Nanobody substitutions against the cellobiose-specific PTS IIA component

The nanobody covered a mostly helical surface of the cellobiose-specific IIA component of the Bacillota phosphotransferase system (PTS), where exposed hydrophobic side chains lay among charged and polar ones. All structures and outcomes here were computed, so they are plausible predictions that no measurement has confirmed.

Target sequence: MEDNNQFSEENVKNTMNIILNAGDARDFISKALDDVANSNYDNAKENMKKANEKLVKAHRLQTKKIQEEAEGKPIQYSVLFTHAQDTLMTINTEYNLANHLIKIFEKRDCQCKGDLNEKK

Starting nanobody: EVQLQASGGGFVQPGGSLRLSCAASGYSDNLLYIGWFRQAPGKEREFVSAINARDPSDTYYADSVKGRFTISRDNSKNTVYLQMNSLRAEDTATYYCAPVVLELEGGLNVLRIYWGQGTQVTVSS

The two are predicted to dock like this:
């Protein structure tokens, strides 16, 4: 029916927007990890900020659907849209892990420099 | 591995038309859609249109272009087209065609877009 086609179109458009923003976030995370490898921690943090902005945009589509369901609006689930959300969750995990790696290596680098200064 | 190359950009006056081409090589079982995306200067990249890789009648459009743009595919040439009519200044952007694929990573199926070079469309008087 016409309503089913409209829901299917909305789910595909949402899928494309989620993948677009999650993919951009993943690219920024990869750049941030390259920055960590070169001890460029300020650049790494800037790239992680950009990654977070992309993840927030992707998550808003999920939040909108949750709010619509909680308000009792009819919603149509889509296997394709569900896979896009799974992709987003995977990249969100990469974001969280990368943040921890930045903190760990930055602290190790500062601690190593402090130890060298104490060797007098 | 699918390789997509966008072409056909140029300068056009408002109200004019352009047809963009997306030459594909190496269609694979994991290709779901071929999509058109665009990025205006100082703006984020946004979705424009998509066509199902296995069903050319299954097409989708962003609200901002629906009724003005038409995505299509020439099966004999493995080429996807974006016909852009009634062009406006806000359509000025770099346009990208990109595969949307389903890939296995760490035991999970994930959706990916692979970016290639874009083609510039400029709509100006």
């Amino acid at each position: 029916m016409e309503d089913n086609n409209q829901f299917s179109e909305e789910n595909v458009k949402n899928t494309m927007n989620i993948i677009l923003n999650a993919g951009d976030a993943r690219d920024f995370i990869s750049k941030a990890l390259d920055d960590v490898a070169n001890s460029n921690y300020d650049n790494a943090k800037e790239n992680m900020k950009k990654a977070n902005e992309k993840l927030v945009k992707a998550h808003r589509l999920q939040t909108k659907k949750i709010q619509e369901e909680a308000e009792g609006k009819p919603i149509q689930y889509s296997v394709l849209f569900t896979h896009a959300q799974d992709t987003l969750m995977t990249i969100n995990t990469e974001y969280n892990l990368a943040n921890h790696l930045i903190k760990i290596f930055e602290k190790r680098d500062c601690q190593c420099k402090g130890d060298l200064n104490e060797k007098k | 591995e699918v390789q997509l190359q966008a072409s056909g950009g140029g300068f056009v006056q408002p109200g004019g038309s352009l047809r963009l081409s997306c030459a594909a090589s190496g269609y694979s079982d994991n290709l779901l859609y071929i999509g058109w995306f665009r990025q205006a200067p100082g703006k984020e990249r946004e979705f424009v249109s998509a066509i199902n890789a296995r069903d050319p009648s299954d097409t989708y459009y962003a609200d901002s272009v629906k009724g003005r743009f038409t995505i299509s595919r020439d099966n004999s040439k493995n080429t996807v087209y974006l016909q852009m009519n009634s062009l406006r200044a806000e359509d000025t952007a770099t346009y990208y065609c990109a595969p949307v694929v389903l890939e296995l990573e760490g035991g999970l199926n994930v959706l990916r877009i692979y970016w290639g070079q874009g083609t510039q469309v400029t709509v100006s008087s």

Numbering is sequential along each chain rather than by an antibody scheme. Initially, the binder's CDR3 lay against target Met16, Ile19, Leu20 and the helix carrying His83 and Thr87, while its framework added packing and salt bridges. Each variant was made from, and compared with, the best design so far, called the reference.

1. V110I with R112L, both in CDR3, was predicted to improve binding. Binder Ile110 rested on target Thr87 as valine had. Binder Arg112 had placed a positive charge near target Arg26, whereas the neutral leucine only grazed it. Relief of repulsion was a plausible cause, though neither substitution was tested alone. This variant became the reference.

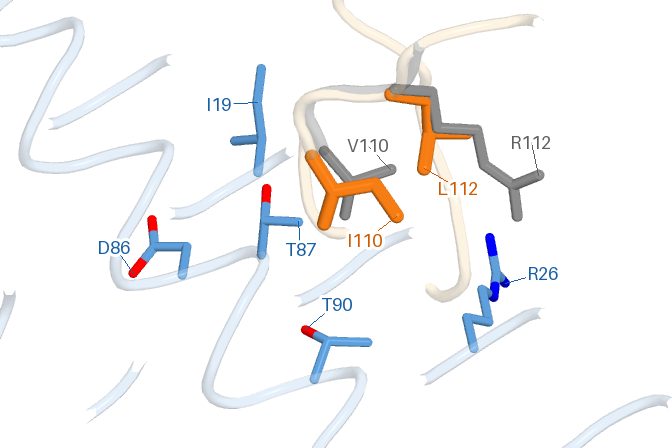
V110I and R112L near target Arg26 and Thr87, with old side chains gray, new ones orange and target residues blue. These views use one predicted model apiece and draw its polar contacts as dashes; the discussion ignores those that don't recur across predictions.

2. L108Q in CDR3 left predicted binding about the same. Leucine and glutamine alike only brushed target Thr90, suggesting that polarity mattered little there. Binder Arg45 gained a salt bridge to target Asp24, while binder Asn109 lost its backbone hydrogen bond to target His83. The reference was kept.

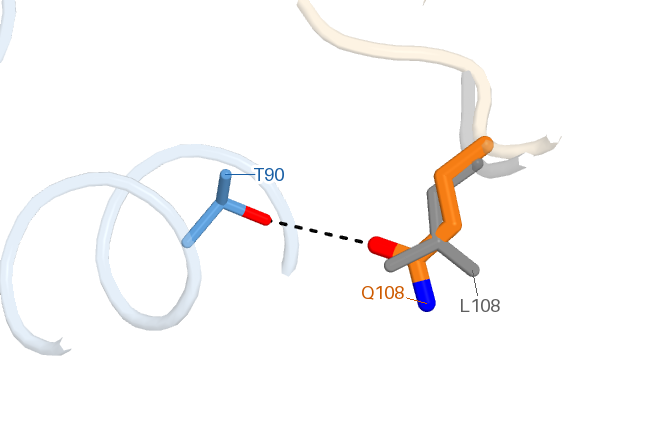
L108Q beside target Thr90.

3. Together, A50M in CDR2 and L102G in CDR3 were predicted to impair binding severely and were dropped. Methionine packed against target Met16, which alanine had hardly reached, and glycine gave up a faint contact with target His83. Despite some new packing elsewhere, binder Tyr33 lost target Met16 and binder Ile113 lost target Leu20. Crowding or a more flexible loop may have been responsible.

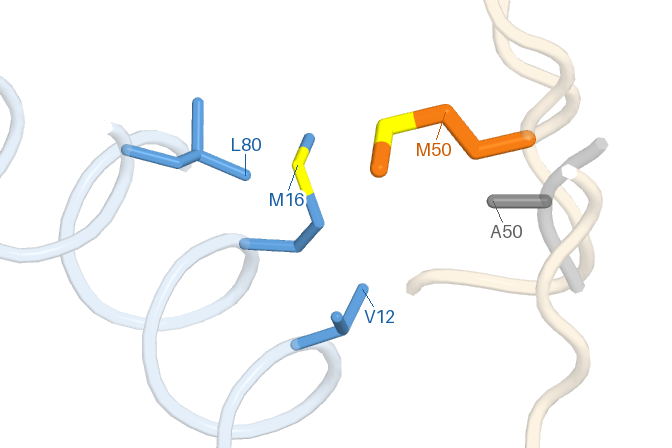
A50M among target Val12, Met16 and Leu80.

4. The CDR3 pair V100P and E105W greatly impaired predicted binding and was discarded. In the reference, binder Val100 packed against target Met16, and binder Glu105 formed a salt bridge with target Arg26. The variant could not be placed reliably. Proline may have distorted the loop, and tryptophan could not supply the negative charge.

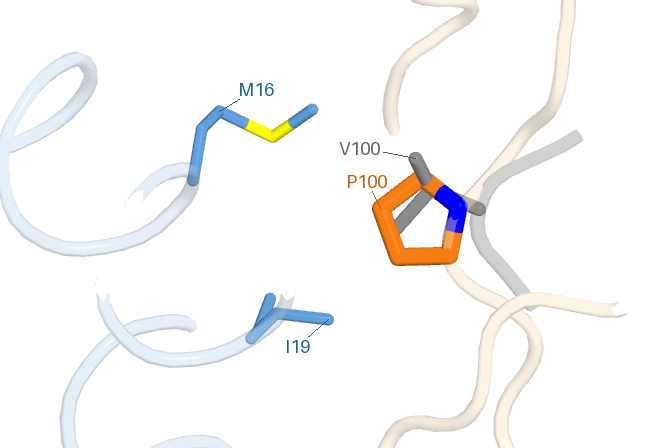
V100P beside target Met16 and Ile19.

5. N109L, L112Y and I113V, all in CDR3, were predicted to impair binding, so the reference stood. Binder Leu109 added packing against target His83, and binder Tyr112 lay against target Arg26 and hydrogen-bonded to it. However, the shorter Val113 kept target Ile19 but lost Leu20, a hydrophobic contact that perhaps outweighed those gains.

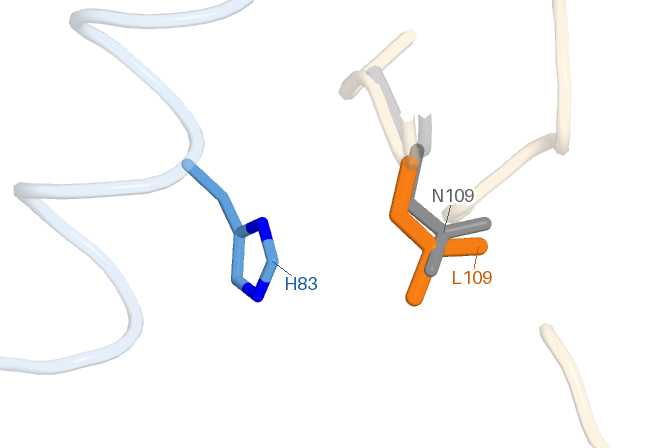
N109L beside target His83.

6. With A50Y in CDR2 and I110N in CDR3, predicted binding was heavily impaired, and neither was retained. No dependable model of the complex emerged. Tyrosine may have been too bulky where alanine had skimmed target Met16, and polar asparagine may have been a poor replacement for isoleucine against target Thr87.

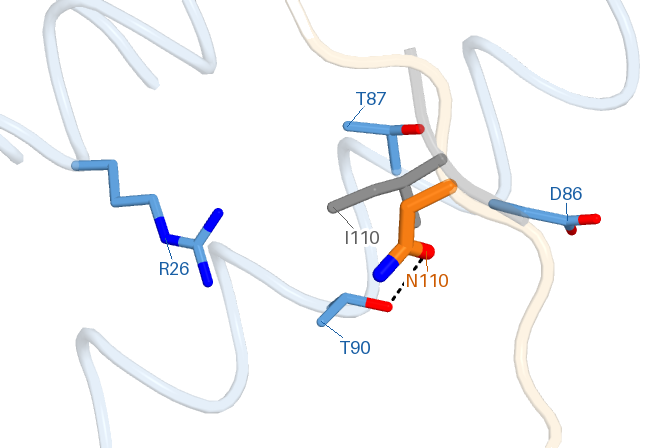
I110N near target Asp86, Thr87 and Thr90.

7. V100I in CDR3 made no appreciable difference to predicted binding. Isoleucine kept target Met16 and also reached Ile19, while binder Leu102 settled against target His83. The site apparently had room for an extra methyl group without rewarding it, and valine stayed.

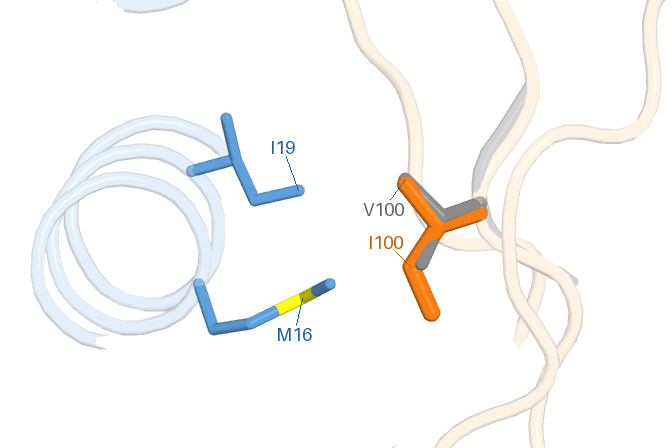
V100I beside target Met16 and Ile19.

8. L111I and I113T in CDR3 were predicted to impair binding sharply and were set aside. Binder Leu111 had nestled among target Ile19, Leu80, His83 and Ala84, and binder Ile113 had covered target Ile19 and Leu20. The variant's placement was uncertain, but altered branching at 111 and a smaller, polar residue at 113 plausibly fitted this largely nonpolar patch less well.

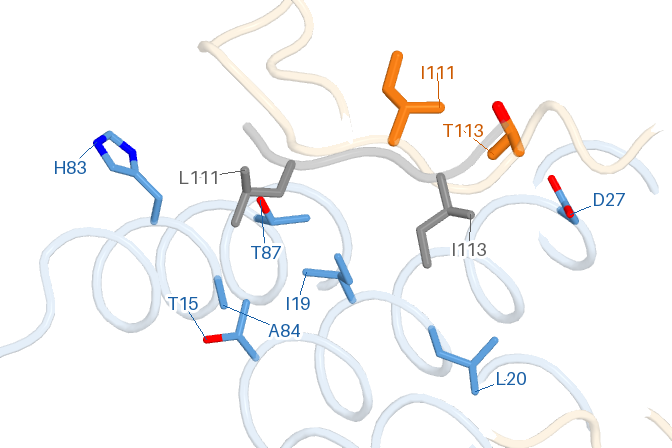
L111I and I113T overlaid on the reference pose, near target Ile19, Leu20 and His83.

9. Combining A50S in CDR2 with L108P and L111V in CDR3 impaired modelled binding, leaving the reference in place. Serine, like alanine, scarcely met target Met16, and proline lost a marginal contact with target Thr90. Binder Val111 kept the backbone hydrogen bond to target Thr87 but no longer reached Leu80 or Ala84. That reduced packing may have contributed, as may the lost salt bridge between binder Glu105 and target Arg26.

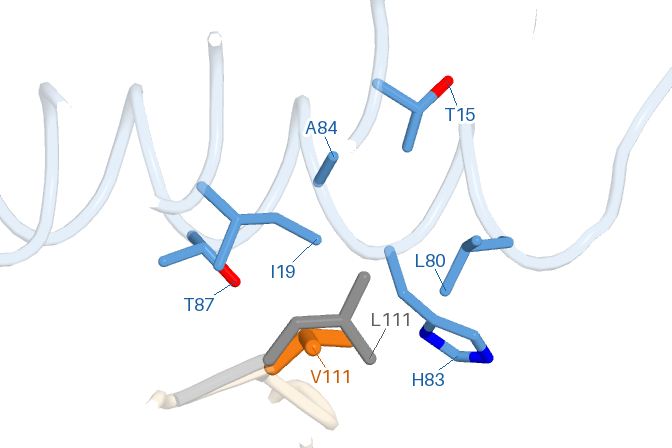
L111V among target Ile19, Leu80, His83 and Ala84.

10. A large impairment of binding was predicted for L112V with I113V in CDR3, and both were rejected. The complex could not be modelled with confidence. Binder Leu112 had only grazed target Arg26, so shortening Ile113 over target Ile19 and Leu20 was a reasonable suspect, as in variant 5, although a β-branched residue at 112 may also have strained the loop.

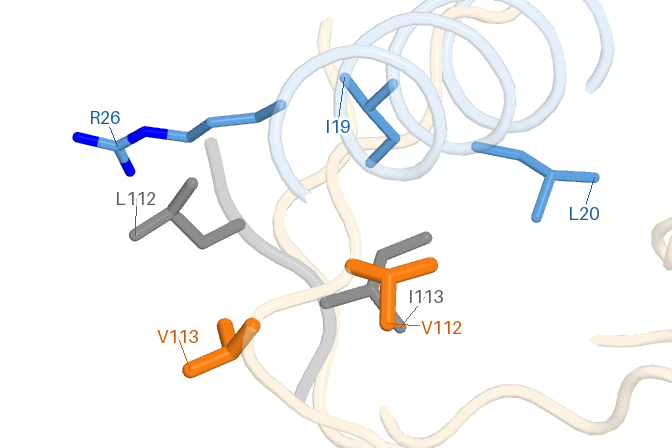
L112V and I113V overlaid on the reference pose, near target Ile19, Leu20 and Arg26.

11. Y33W in CDR1 plus L111G in CDR3 was predicted to impair binding greatly and went no further. The variant had no trustworthy placement. Glycine removed the side chain that had filled the space between target Ile19 and His83, and tryptophan may have been too large for tyrosine's place on target Met16 and Leu80.

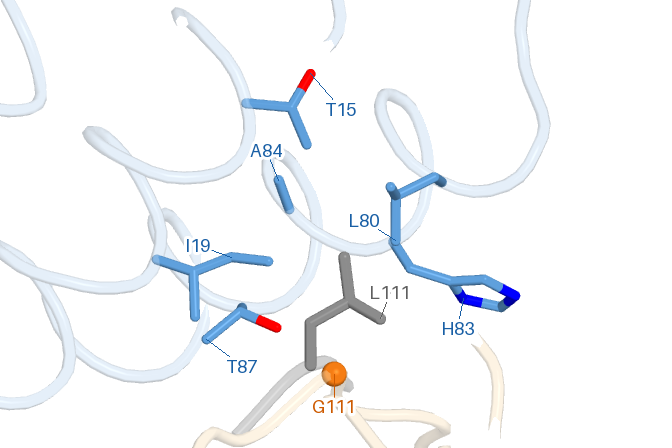
L111G among target Ile19, Leu80, His83 and Ala84.

12. Predicted binding was impaired by the CDR3 substitutions L111A and L112R, which were not kept. Binder Ala111 retained target Ile19 and the backbone hydrogen bond to Thr87, but lost Leu80, His83 and Ala84. Binder Arg112 brought positive charge back beside target Arg26. Both poorer packing and repulsion could have played a part.

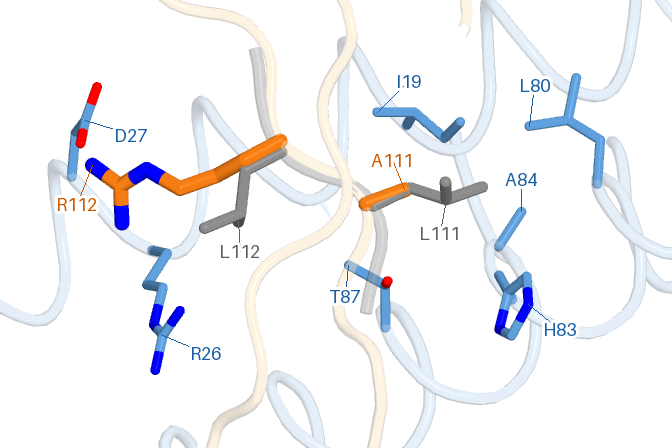
L111A and L112R near target Ile19, Arg26 and His83.

13. Y33L in CDR1, with E105D and N109Q in CDR3, was predicted to impair binding, and the reference held. The CDR3 replacements preserved the salt bridge to target Arg26 and the backbone hydrogen bond to target His83. Binder Leu33, however, only skimmed target Phe7, Val12, Met16 and Leu80, where tyrosine had packed against Met16 and Leu80. Losing the ring may have cost more than new framework contacts repaid.

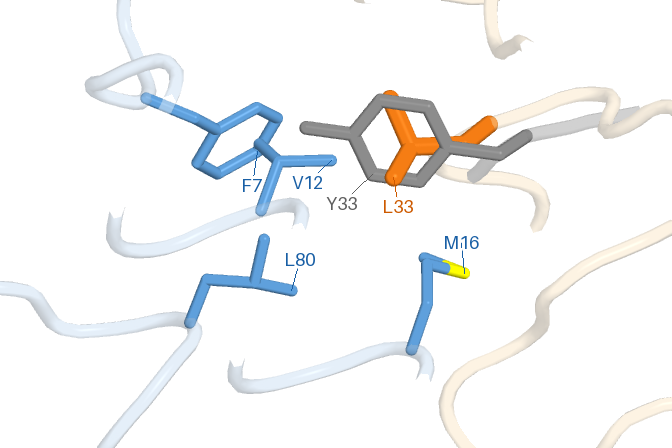
Y33L among target Phe7, Val12, Met16 and Leu80.

14. On its own, L32R in CDR1 was predicted to improve binding, and it entered the reference. Leucine had lightly touched target Leu80, while arginine made no lasting target contact. Binder Leu102 and Ile110 gained packing against target His83 and Asp86, respectively, and binder Leu111 lost target Ala84. The contacts did not clearly explain the benefit, which may have been indirect.

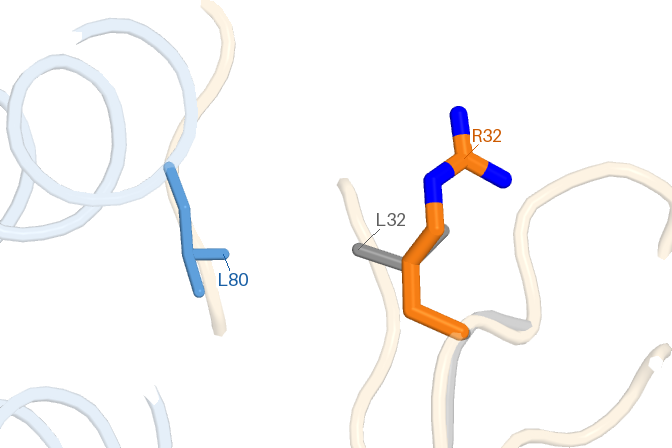
L32R near target Leu80.

15. Y33F in CDR1, D58G in CDR2 and L102R in CDR3 together improved predicted binding and were carried forward. In the reference, binder Tyr33 packed against target Val12 and Met16; phenylalanine also engaged Phe7 and Leu80. Binder position 58 still had no stable target contact, and Arg102 lay against target His83 as leucine had. Binder Tyr60 gained packing against target Phe7, and binder Tyr61 a backbone hydrogen bond to target Glu9. A ring without the hydroxyl may have suited this hydrophobic patch, but its effect was not isolated.

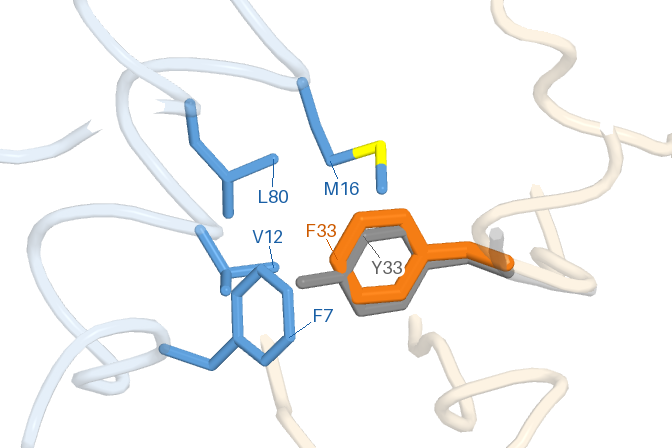
Y33F among target Phe7, Val12, Met16 and Leu80.

Variant 15 was the best overall, carrying L32R, Y33F, D58G, L102R, V110I and R112L. It was predicted to bind far better than the starting nanobody, with a confidently modelled interface.

Final nanobody: EVQLQASGGGFVQPGGSLRLSCAASGYSDNLRFIGWFRQAPGKEREFVSAINARDPSGTYYADSVKGRFTISRDNSKNTVYLQMNSLRAEDTATYYCAPVVRELEGGLNILLIYWGQGTQVTVSS

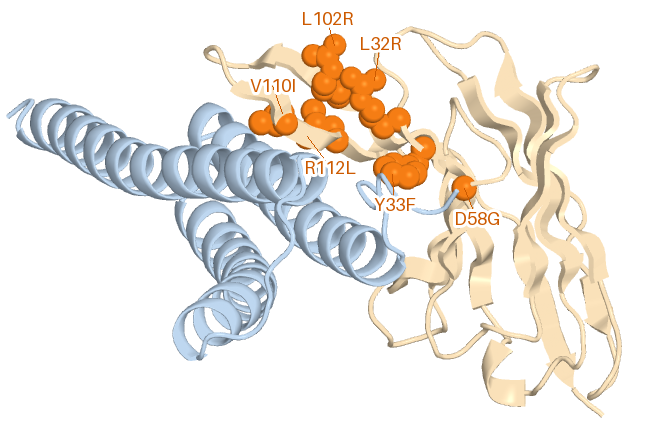
The final complex, with the target pale blue, the binder pale orange and side chains that differ from the start as orange spheres.

The predictions favored hydrophobic coverage of target Met16, Ile19, Leu20 and their neighbors. On the binder, that meant phenylalanine at 33, valine or isoleucine at 100, leucine at 111 and isoleucine at 113, supported by the framework aromatics Phe37, Phe47, Tyr60 and Trp115. Around this core, binder Glu105 paired with target Arg26, and the untested binder residues Glu44, Asp63 and Lys66 met opposite charges. The predictions also favored binder Arg32 and, as a pair, Ile110 and Leu112. They disfavored variants that shrank or reshaped 111 or 113, replaced Ala50, put leucine or tryptophan at 33, combined Pro100 with Trp105, or set arginine beside target Arg26. Each of those cautions came from combined substitutions, so individual blame remained an inference.